# Refining a nanobody against a DUF5615 domain-containing protein

The surface this nanobody comes to cover on its target, a DUF5615 domain-containing protein, is mostly helical and takes in a short stretch of loop. Nonpolar side chains lie there among polar and acidic ones.

Target sequence: MRFLVDAQLPPALARYLSSAGHQAEHVYDIGLAAASDRIIWNYAVSNHAAIFTKDEDFVSMVGTSADAPPIVWVRVGNIGKQALLTWIEPMMARIISEIEAGEKLIEIT

Starting nanobody: QVQLVESGGGMVQPGGSLRLSCAASGFDFGDHAMAWVRRAPGKGPEWVSTILSFSGITYYADSVKGRFTISRDNAKNTLYLQMNSLKPEDTALYYCARVKKLGDYYSLSNLAYWGQGTQVTVSS

Computed backbone of the complex, before any changes:
């Protein structure tokens, strides 16, 4: 599956997803770290990527677009890189299942 | 080069126990979810159990729940399967495998680098 990891989440998440058999990029990898939410959104649509983000603005955009990419809304507070990976790892089965079922907003807490 | 080597199989009576080991080399073992798969005589492969890398969360096929325990020692690059209360139906060649894609923990098509297997025979 293809993922784009937004700037509020660490590049290590994109690296982990890639090493674990997905196609994942961080916005820093593609020169979009300072880009508007609309530009990041359009990149994800064009590349058939789901977005990992902490940003509420993408969540608001889902409700206004028929072509929304899947948004994985990460609602964990400030945690270290390893704790984030430990927390995400078991949730990936649910995340993938919901995306494949056509869900456009996957909220994880 | 990625290599997985299973050991610890043998003959045991019903109700008995065995502990399987899988020695891993050629990759960063602690970064990968790992699985056990078995192939009974004349049958196709069956997923048995998976253990995650960071969280250590475990998953089991219904046929083995409560009897088998998957574990790992990342310092020794070794995967284990403790098999208790063995039944004749558990007779199979047992393989360890690496999970290819995060999130798909039950699918045989998502398993790679299968070893040569270790034989488990449960007979009265």
């Amino acid at each position: 599956m293809r993922f784009l990891v937004d700037a509020q989440l660490p590049p290590a998440l994109a690296r982990y997803l890639s090493s674990a058999g997905h196609q994942a990029e961080h916005v820093y990898d593609i020169g979009l770290a300072a880009a508007s939410d609309r530009i990041i959104w359009n990149y994800a649509v064009s590349n058939h990527a789901a977005i990992f983000t902490k940003d509420e603005d993408f969540v608001s955009m889902v409700g206004t677009s028929a072509d929304a990419p899947p948004i994985v809304w990460v609602r964990v507070g400030n945690i270290g890189k390893q704790a984030l990976l430990t927390w995400i790892e078991p949730m990936m089965a649910r995340i993938i299942s919901e995306i494949e079922a056509g869900e456009k907003l996957i909220e994880i807490t | 080069q990625v290599q997985l080597v299973e050991s610890g199989g043998g003959m045991v009576q019903p109700g008995g126990s065995l502990r399987l080991s899988c020695a891993a080399s050629g990759f960063d073992f602690g970064d990968h979810a790992m699985a056990w798969v078995r192939r009974a005589p004349g049958k196709g492969p069956e997923w048995v159990s998976t253990i995650l890398s960071f969280s250590g969360i475990t998953y089991y096929a219904d046929s083995v729940k409560g009897r088998f325990t998957i574990s790992r020692d990342n310092a020794k690059n070794t995967l284990y399967l403790q098999m208790n209360s063995l039944k004749p139906e558990d007779t199979a060649l047992y393989y360890c495998a690496r999970v290819k894609k995060l999130g798909d923990y039950y699918s045989l098509s998502n398993l790679a680098y299968w070893g040569q297997g270790t034989q488990v025979t449960v007979s009265s």

All structures and outcomes here are computed rather than measured, with each candidate ranked by how favorable its predicted interface looks. Residues are numbered sequentially along each chain, not by an antibody scheme, and mutations are always in the nanobody. The starting design has no reliable predicted placement on the target.

1. K101G and G103L, both in CDR3, give a candidate that ranks lower than the start. It loses a positive charge and moves a flexible glycine along the loop. Neither version has a dependable pose, so contacts cannot explain the drop, and the starting design stays.

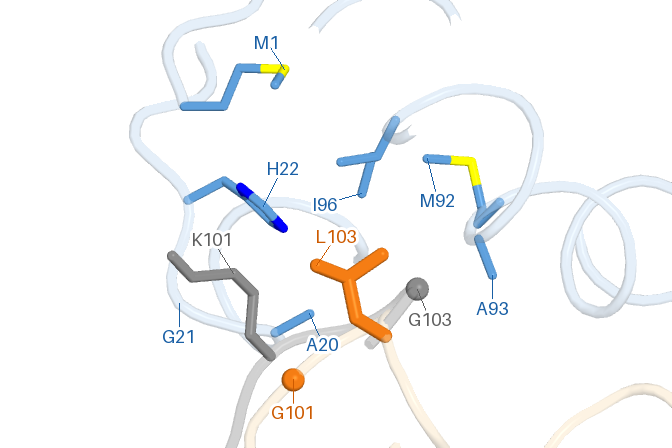
K101G and G103L near target A20, G21, H22 and I96, with old side chains in gray, new ones in orange and target residues in blue. Here and below, any dashes link polar atoms that lie close in one sampled model; the text follows the consensus of the predictions, so the two can differ.

2. With K100T and K101Y in CDR3, the candidate ranks higher than the start. A defined pose emerges, in which T100 grazes target A20 and G21 while Y101 lies against the target's G21 and H22. A flat ring may suit that loop better than a flexible, charged lysine, though either mutation could be responsible. Both are carried forward.

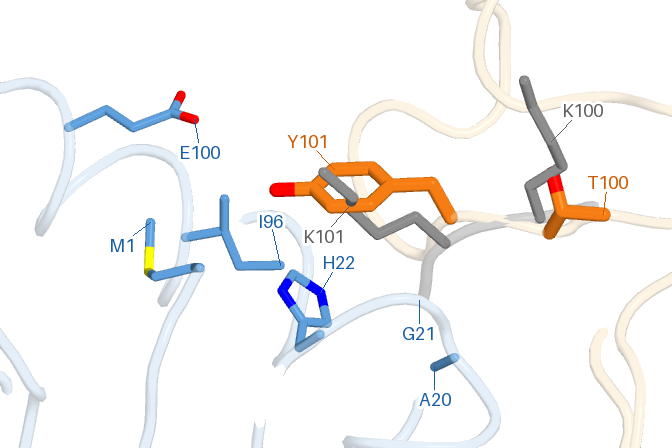
K100T and K101Y beside target A20, G21 and H22.

3. Combining H32Y in CDR1, F54Y in CDR2, and T100V and Y101N in CDR3 ranks lower than the best design so far. Beforehand, H32 skims target S19, F54 rests on target Y16, L85 and E89, and T100 and Y101 meet the target loop. Afterward the placement is uncertain. No single mutation can be blamed, and none is kept.

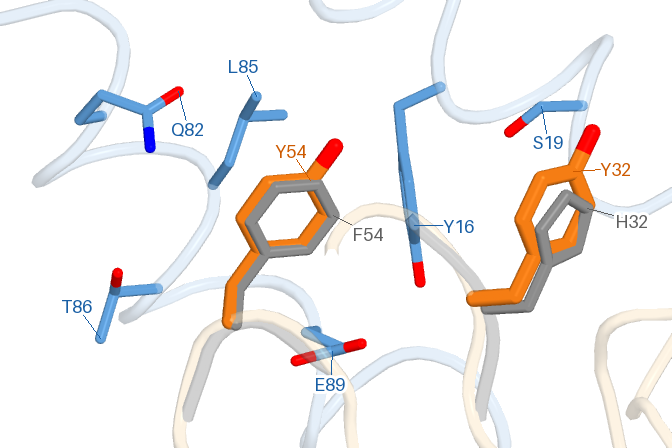
F54Y and H32Y with target Y16, S19, L85 and E89.

4. S53P in CDR2 and L102F in CDR3 together rank lower and are dropped. S53 hydrogen-bonds to target E89, while L102 nestles against target Y16, A20 and M92 and makes backbone hydrogen bonds with A20 and H22. The candidate has no trustworthy pose. Proline lacks a backbone NH and phenylalanine needs more room than leucine, so either could upset the fit.

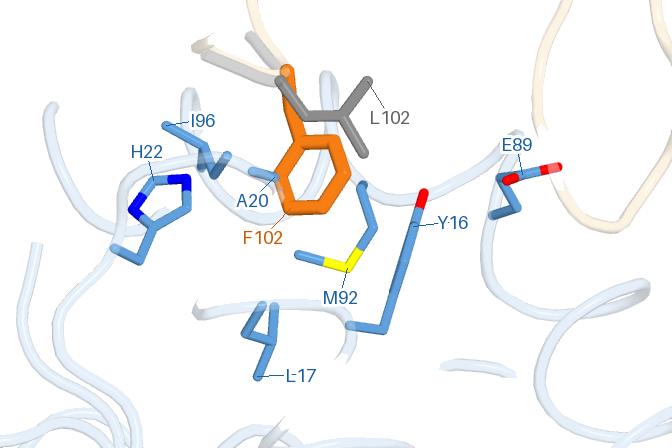
L102F among target Y16, A20, H22 and M92.

5. D104T alone, in CDR3, ranks lower, so aspartate stays. D104 has no lasting contact with the target, yet replacing it leaves the nanobody without a settled position. The contacts do not explain this, although an effect on loop shape is possible.

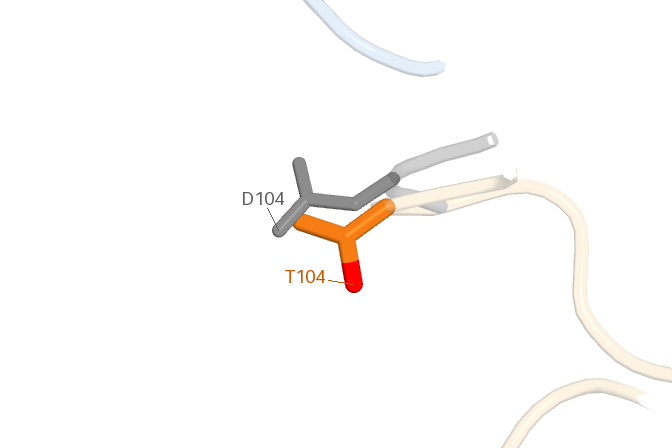
D104T, with no target residue near enough to draw.

6. The CDR2 pair S53A and I57V ranks higher and joins the best design so far. A53 keeps the backbone hydrogen bond to target E89 but gives up the one from the serine side chain. V57 sits against target P90, as the larger isoleucine does. The hydroxyl seems dispensable, but this candidate cannot show which mutation brings the gain.

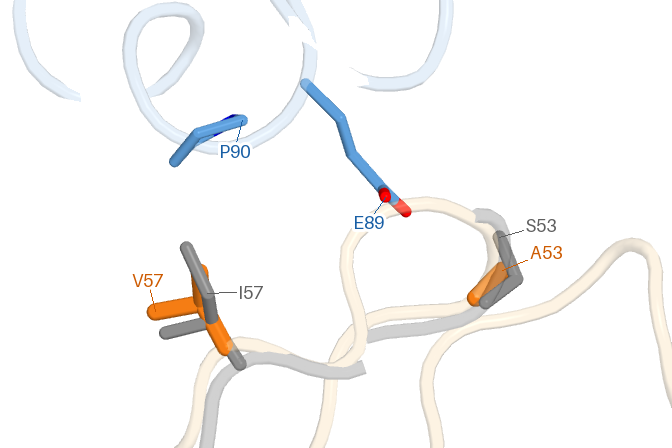
S53A and I57V next to target E89 and P90.

7. Y106W in CDR3 ranks higher and is carried forward. Neither ring touches the target consistently, so no direct contact accounts for the result. The larger tryptophan might help hold CDR3 in a useful shape.

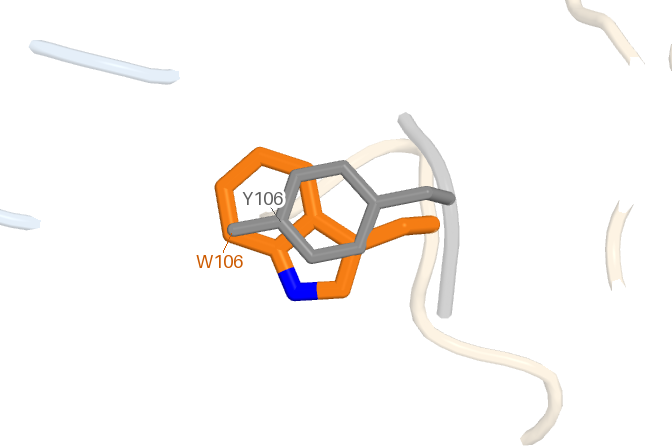
Y106W, with no target residue within drawing distance.

8. A53S, which restores the original serine, ranks far lower. The backbone hydrogen bond to target E89 remains and the side-chain bond returns, so an added hydrogen bond need not improve predicted binding. The hydroxyl may cost more to strip of water, or to accommodate in the loop, than its bond repays. Alanine stays.

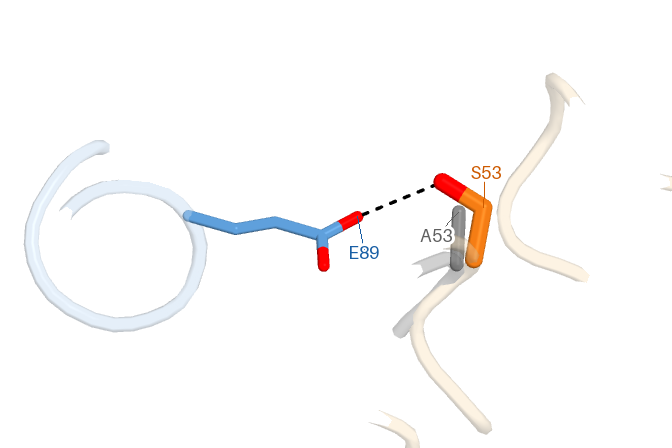
A53S beside target E89.

9. A candidate carrying F54Y, S55Q, Y101T and G103V ranks far lower and is discarded. In the best design so far, S55 fits against target T86 and P90 and hydrogen-bonds to E89, G103 brushes target A93, and the rings of F54 and Y101 cover helix and loop respectively. No reliable pose survives. Crowding at 55 or 103 and loss of the ring at 101 are all plausible causes.

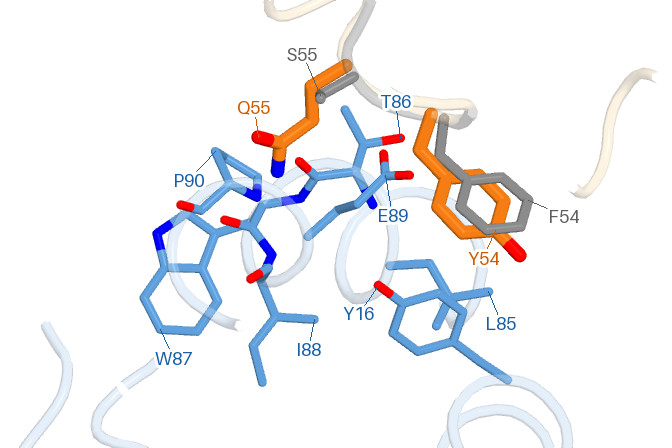
F54Y and S55Q, laid onto the earlier design's pose, with target Y16, L85, T86, E89 and P90.

10. L52F in CDR2 with L102I in CDR3 ranks far lower, and the pair is set aside. F52 meets target E89 and P90 just as leucine does. I102 retains its contacts with target A20 and M92 but loses the packing against Y16 and the backbone hydrogen bond to H22, while nanobody Y101 gains contact with target I96. The losses at 102 or the extra bulk at 52 could explain the fall.

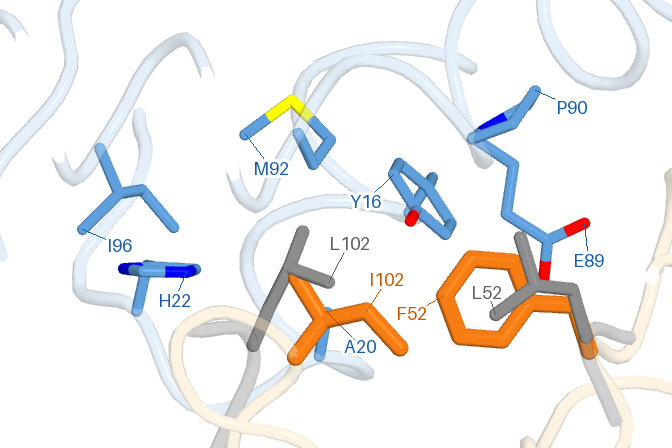
L102I and L52F with target Y16, A20, H22, E89, P90 and M92.

11. Together, A53H, Y59M, Y101V and G103I rank far lower, and none is retained. The original residues supply a backbone bond to target E89 (A53), packing on the target loop (Y101), and glancing contacts with target P90 (Y59) and A93 (G103). The candidate cannot be placed with confidence. Larger side chains may not fit at 53 and 103, but their effects are mixed with the loss of the tyrosines.

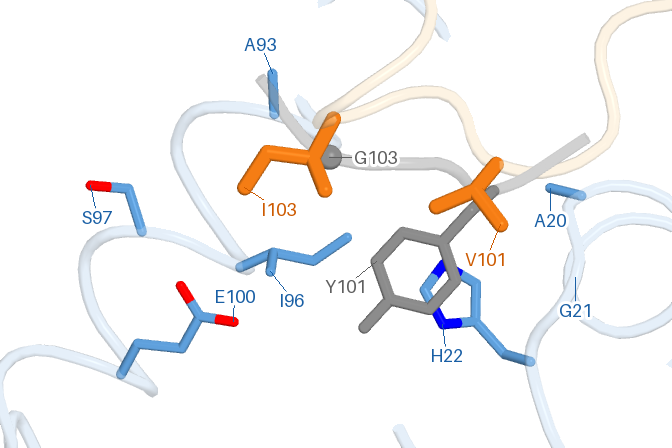
Y101V and G103I near target G21, H22, A93 and I96.

12. The CDR3 set L102I, D104T, L108V and A112G ranks higher and becomes part of the best design so far. Where D104 only grazes target S97, T104 packs against I96 and S97. I102 gives up target Y16 and M92 but keeps its packing on A20 and its backbone bonds with A20 and H22. Nanobody F54 also gains target T86, while positions 108 and 112 make no steady contact before or after. Threonine's methyl group may suit the nonpolar I96, though no mutation is isolated here. D104T ranks lower alone in candidate 5, so its effect appears to depend on the surrounding sequence.

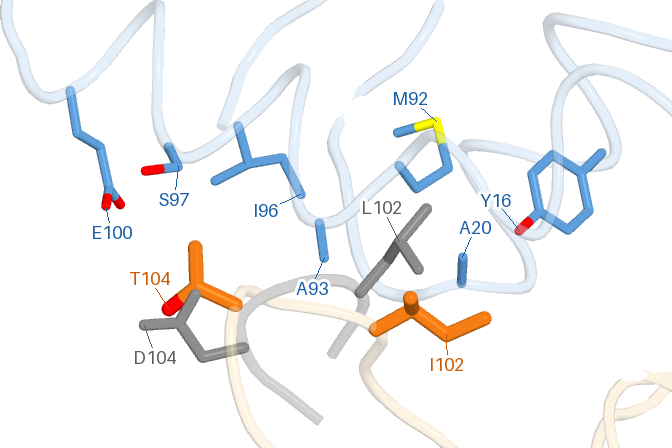
L102I and D104T with target Y16, A20, M92, I96 and S97.

13. A53G plus T100A ranks lower and is not kept. G53 preserves the backbone bond to target E89, and A100 trades light contacts with target S19, A20 and G21 for a backbone-to-backbone hydrogen bond with G21. Meanwhile, nanobody F54 loses target T86. Glycine may loosen CDR2, but the change at 100 could also contribute.

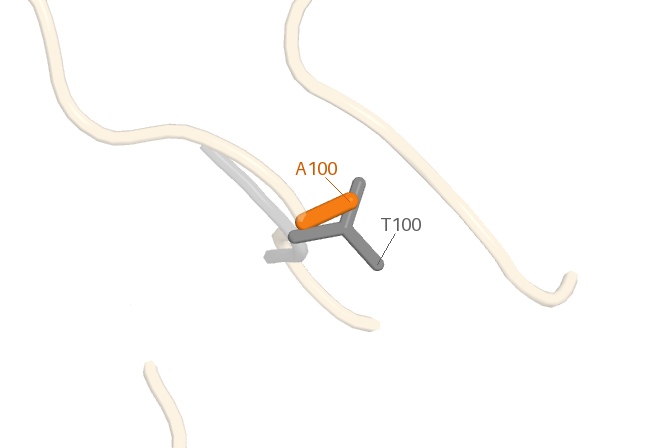
T100A, with no target residue close enough to be shown.

14. On its own, Y101N ranks far lower. Tyrosine lies against target G21 and H22, whereas asparagine only skims A20, G21 and H22. Because glycine leaves the target backbone exposed, a broad ring can probably cover this spot in a way that a short polar amide cannot. Y101 stays.

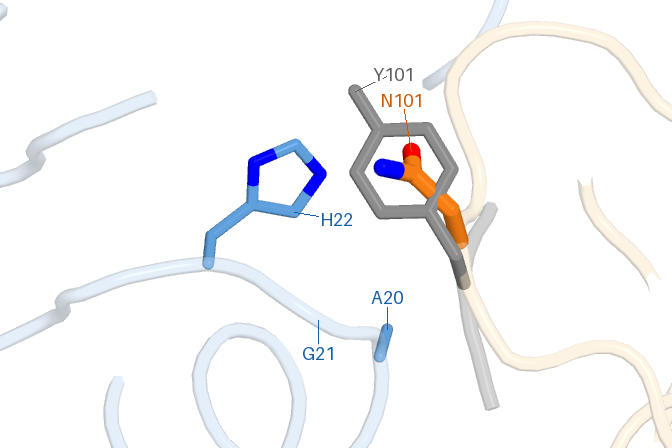
Y101N beside target A20, G21 and H22.

15. With L52N, V99S, Y101L and I102Q, the candidate ranks far lower and is rejected. Before the change, L52 leans on target E89 and P90, V99 lightly touches target S19, and Y101 and I102 engage the target from A20 to H22. Afterward there is no dependable pose. Polar replacements and the missing ring probably remove useful packing, though their shares are unknown.

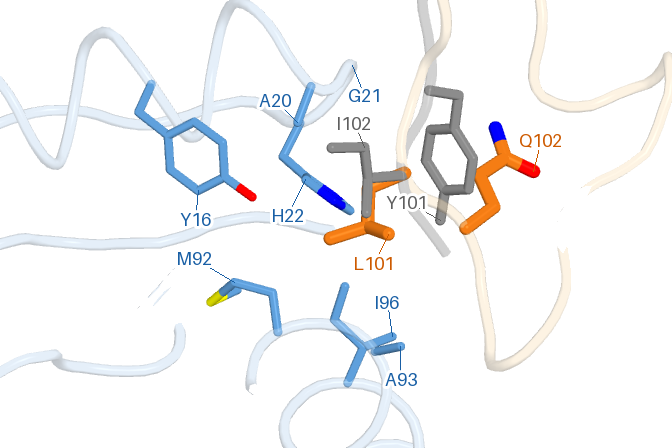
Y101L and I102Q with target Y16, A20, G21 and H22.

16. Pairing T100V with Y101N ranks far lower, leaving the best design so far unchanged. V100 brushes target S19, A20 and G21 as threonine does, N101 makes only faint contact around the target loop, and nanobody S55 loses its packing on target T86. Given candidate 14, losing the tyrosine is probably enough to explain the drop, and valine does not rescue it.

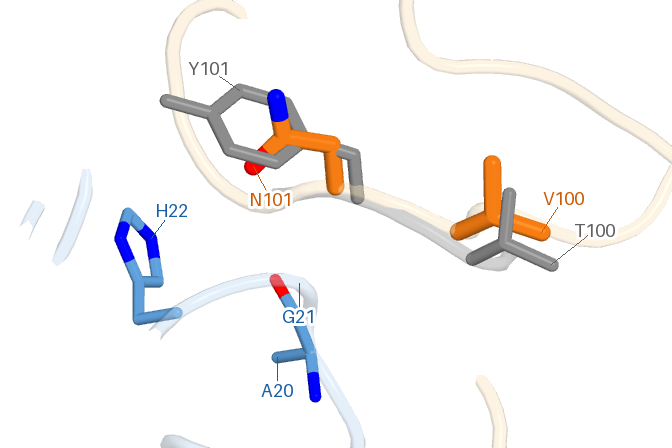
Y101N and T100V near target A20, G21 and H22.

17. A53S, now made alongside the revised CDR3, ranks lower. Serine again adds a side-chain hydrogen bond to target E89 while keeping the backbone bond. The penalty is smaller than in candidate 8, but its recurrence suggests a local preference for alanine, which is retained.

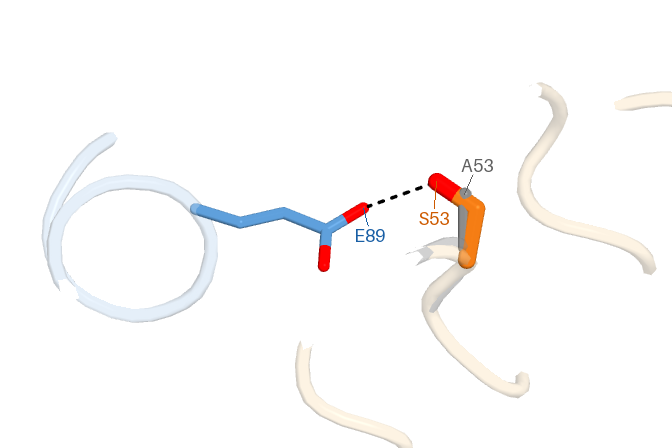
A53S with target E89.

18. F54Y by itself ranks about level with the best design so far. Tyrosine reproduces the packing on target Y16, L85, T86 and E89 and the backbone bond to E89. The shared ring seems to do the work, which suggests that other mutations drive the drops in candidates 3 and 9. Phenylalanine stays.

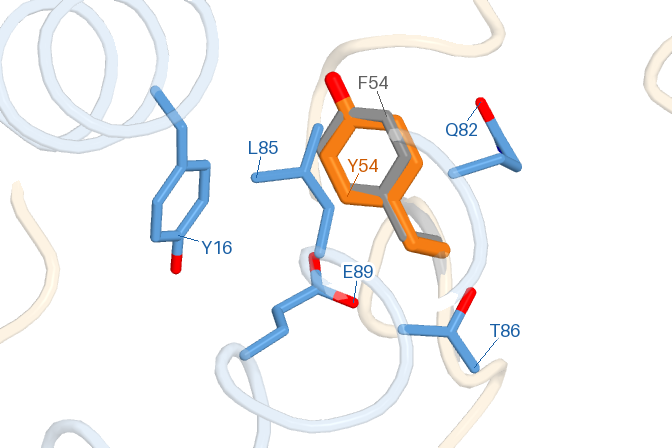
F54Y among target Y16, Q82, L85, T86 and E89.

19. The T104M candidate ranks lower, so threonine is kept. Methionine still packs against target I96 and S97 and also reaches target E100. The wider contact does not explain the loss, but ordering a long, flexible side chain may cost more than the extra reach returns.

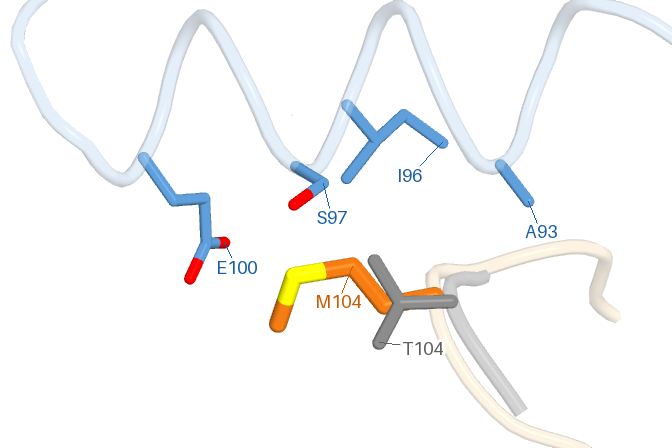
T104M beside target A93, I96, S97 and E100.

The best design overall is candidate 12, which ranks far higher than the start and has a confidently predicted interface. It carries S53A, I57V, K100T, K101Y, L102I, D104T, Y106W, L108V and A112G.

Final nanobody: QVQLVESGGGMVQPGGSLRLSCAASGFDFGDHAMAWVRRAPGKGPEWVSTILAFSGVTYYADSVKGRFTISRDNAKNTLYLQMNSLKPEDTALYYCARVTYIGTYWSVSNLGYWGQGTQVTVSS

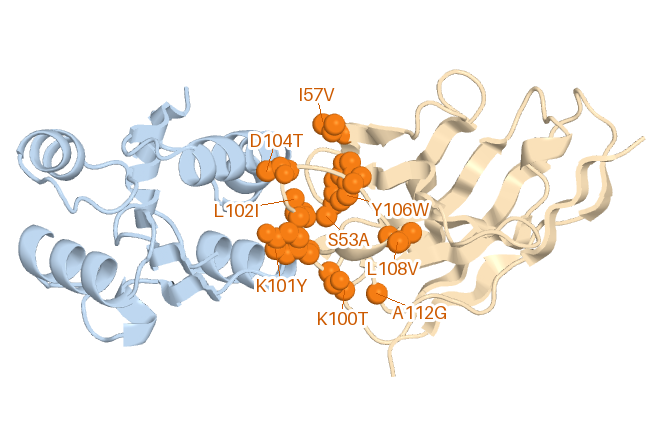
The whole final complex, with the target in pale blue, the nanobody in pale orange and side chains that differ from the start as orange spheres.

Against this target, the predictions favor a binder whose CDR2 wraps around target E89 and P90. Nanobody L52 and V57 supply aliphatic packing, positions 53 to 55 make backbone hydrogen bonds to E89, and the small S55 adds a side-chain bond. Position 53 does better with alanine than with serine. An aromatic ring at 54, either phenylalanine or tyrosine, covers target Y16, L85 and T86.

In CDR3, the predictions favor tyrosine at 101 against target G21 and H22, and leucine or isoleucine at 102 with backbone bonds to target A20 and H22 intact. In the final sequence, a compact threonine at 104 suits target I96 and S97. Tryptophan at 106 is favored even without a steady target contact.

The clearest things to avoid, each predicted from a single mutation, are serine at 53, asparagine at 101 and methionine at 104. Bulky replacements for nanobody G103 and polar residues at 52 and 102 also fare poorly, though they appear only in combinations. An extra hydrogen bond or a longer reach does not by itself improve predicted binding.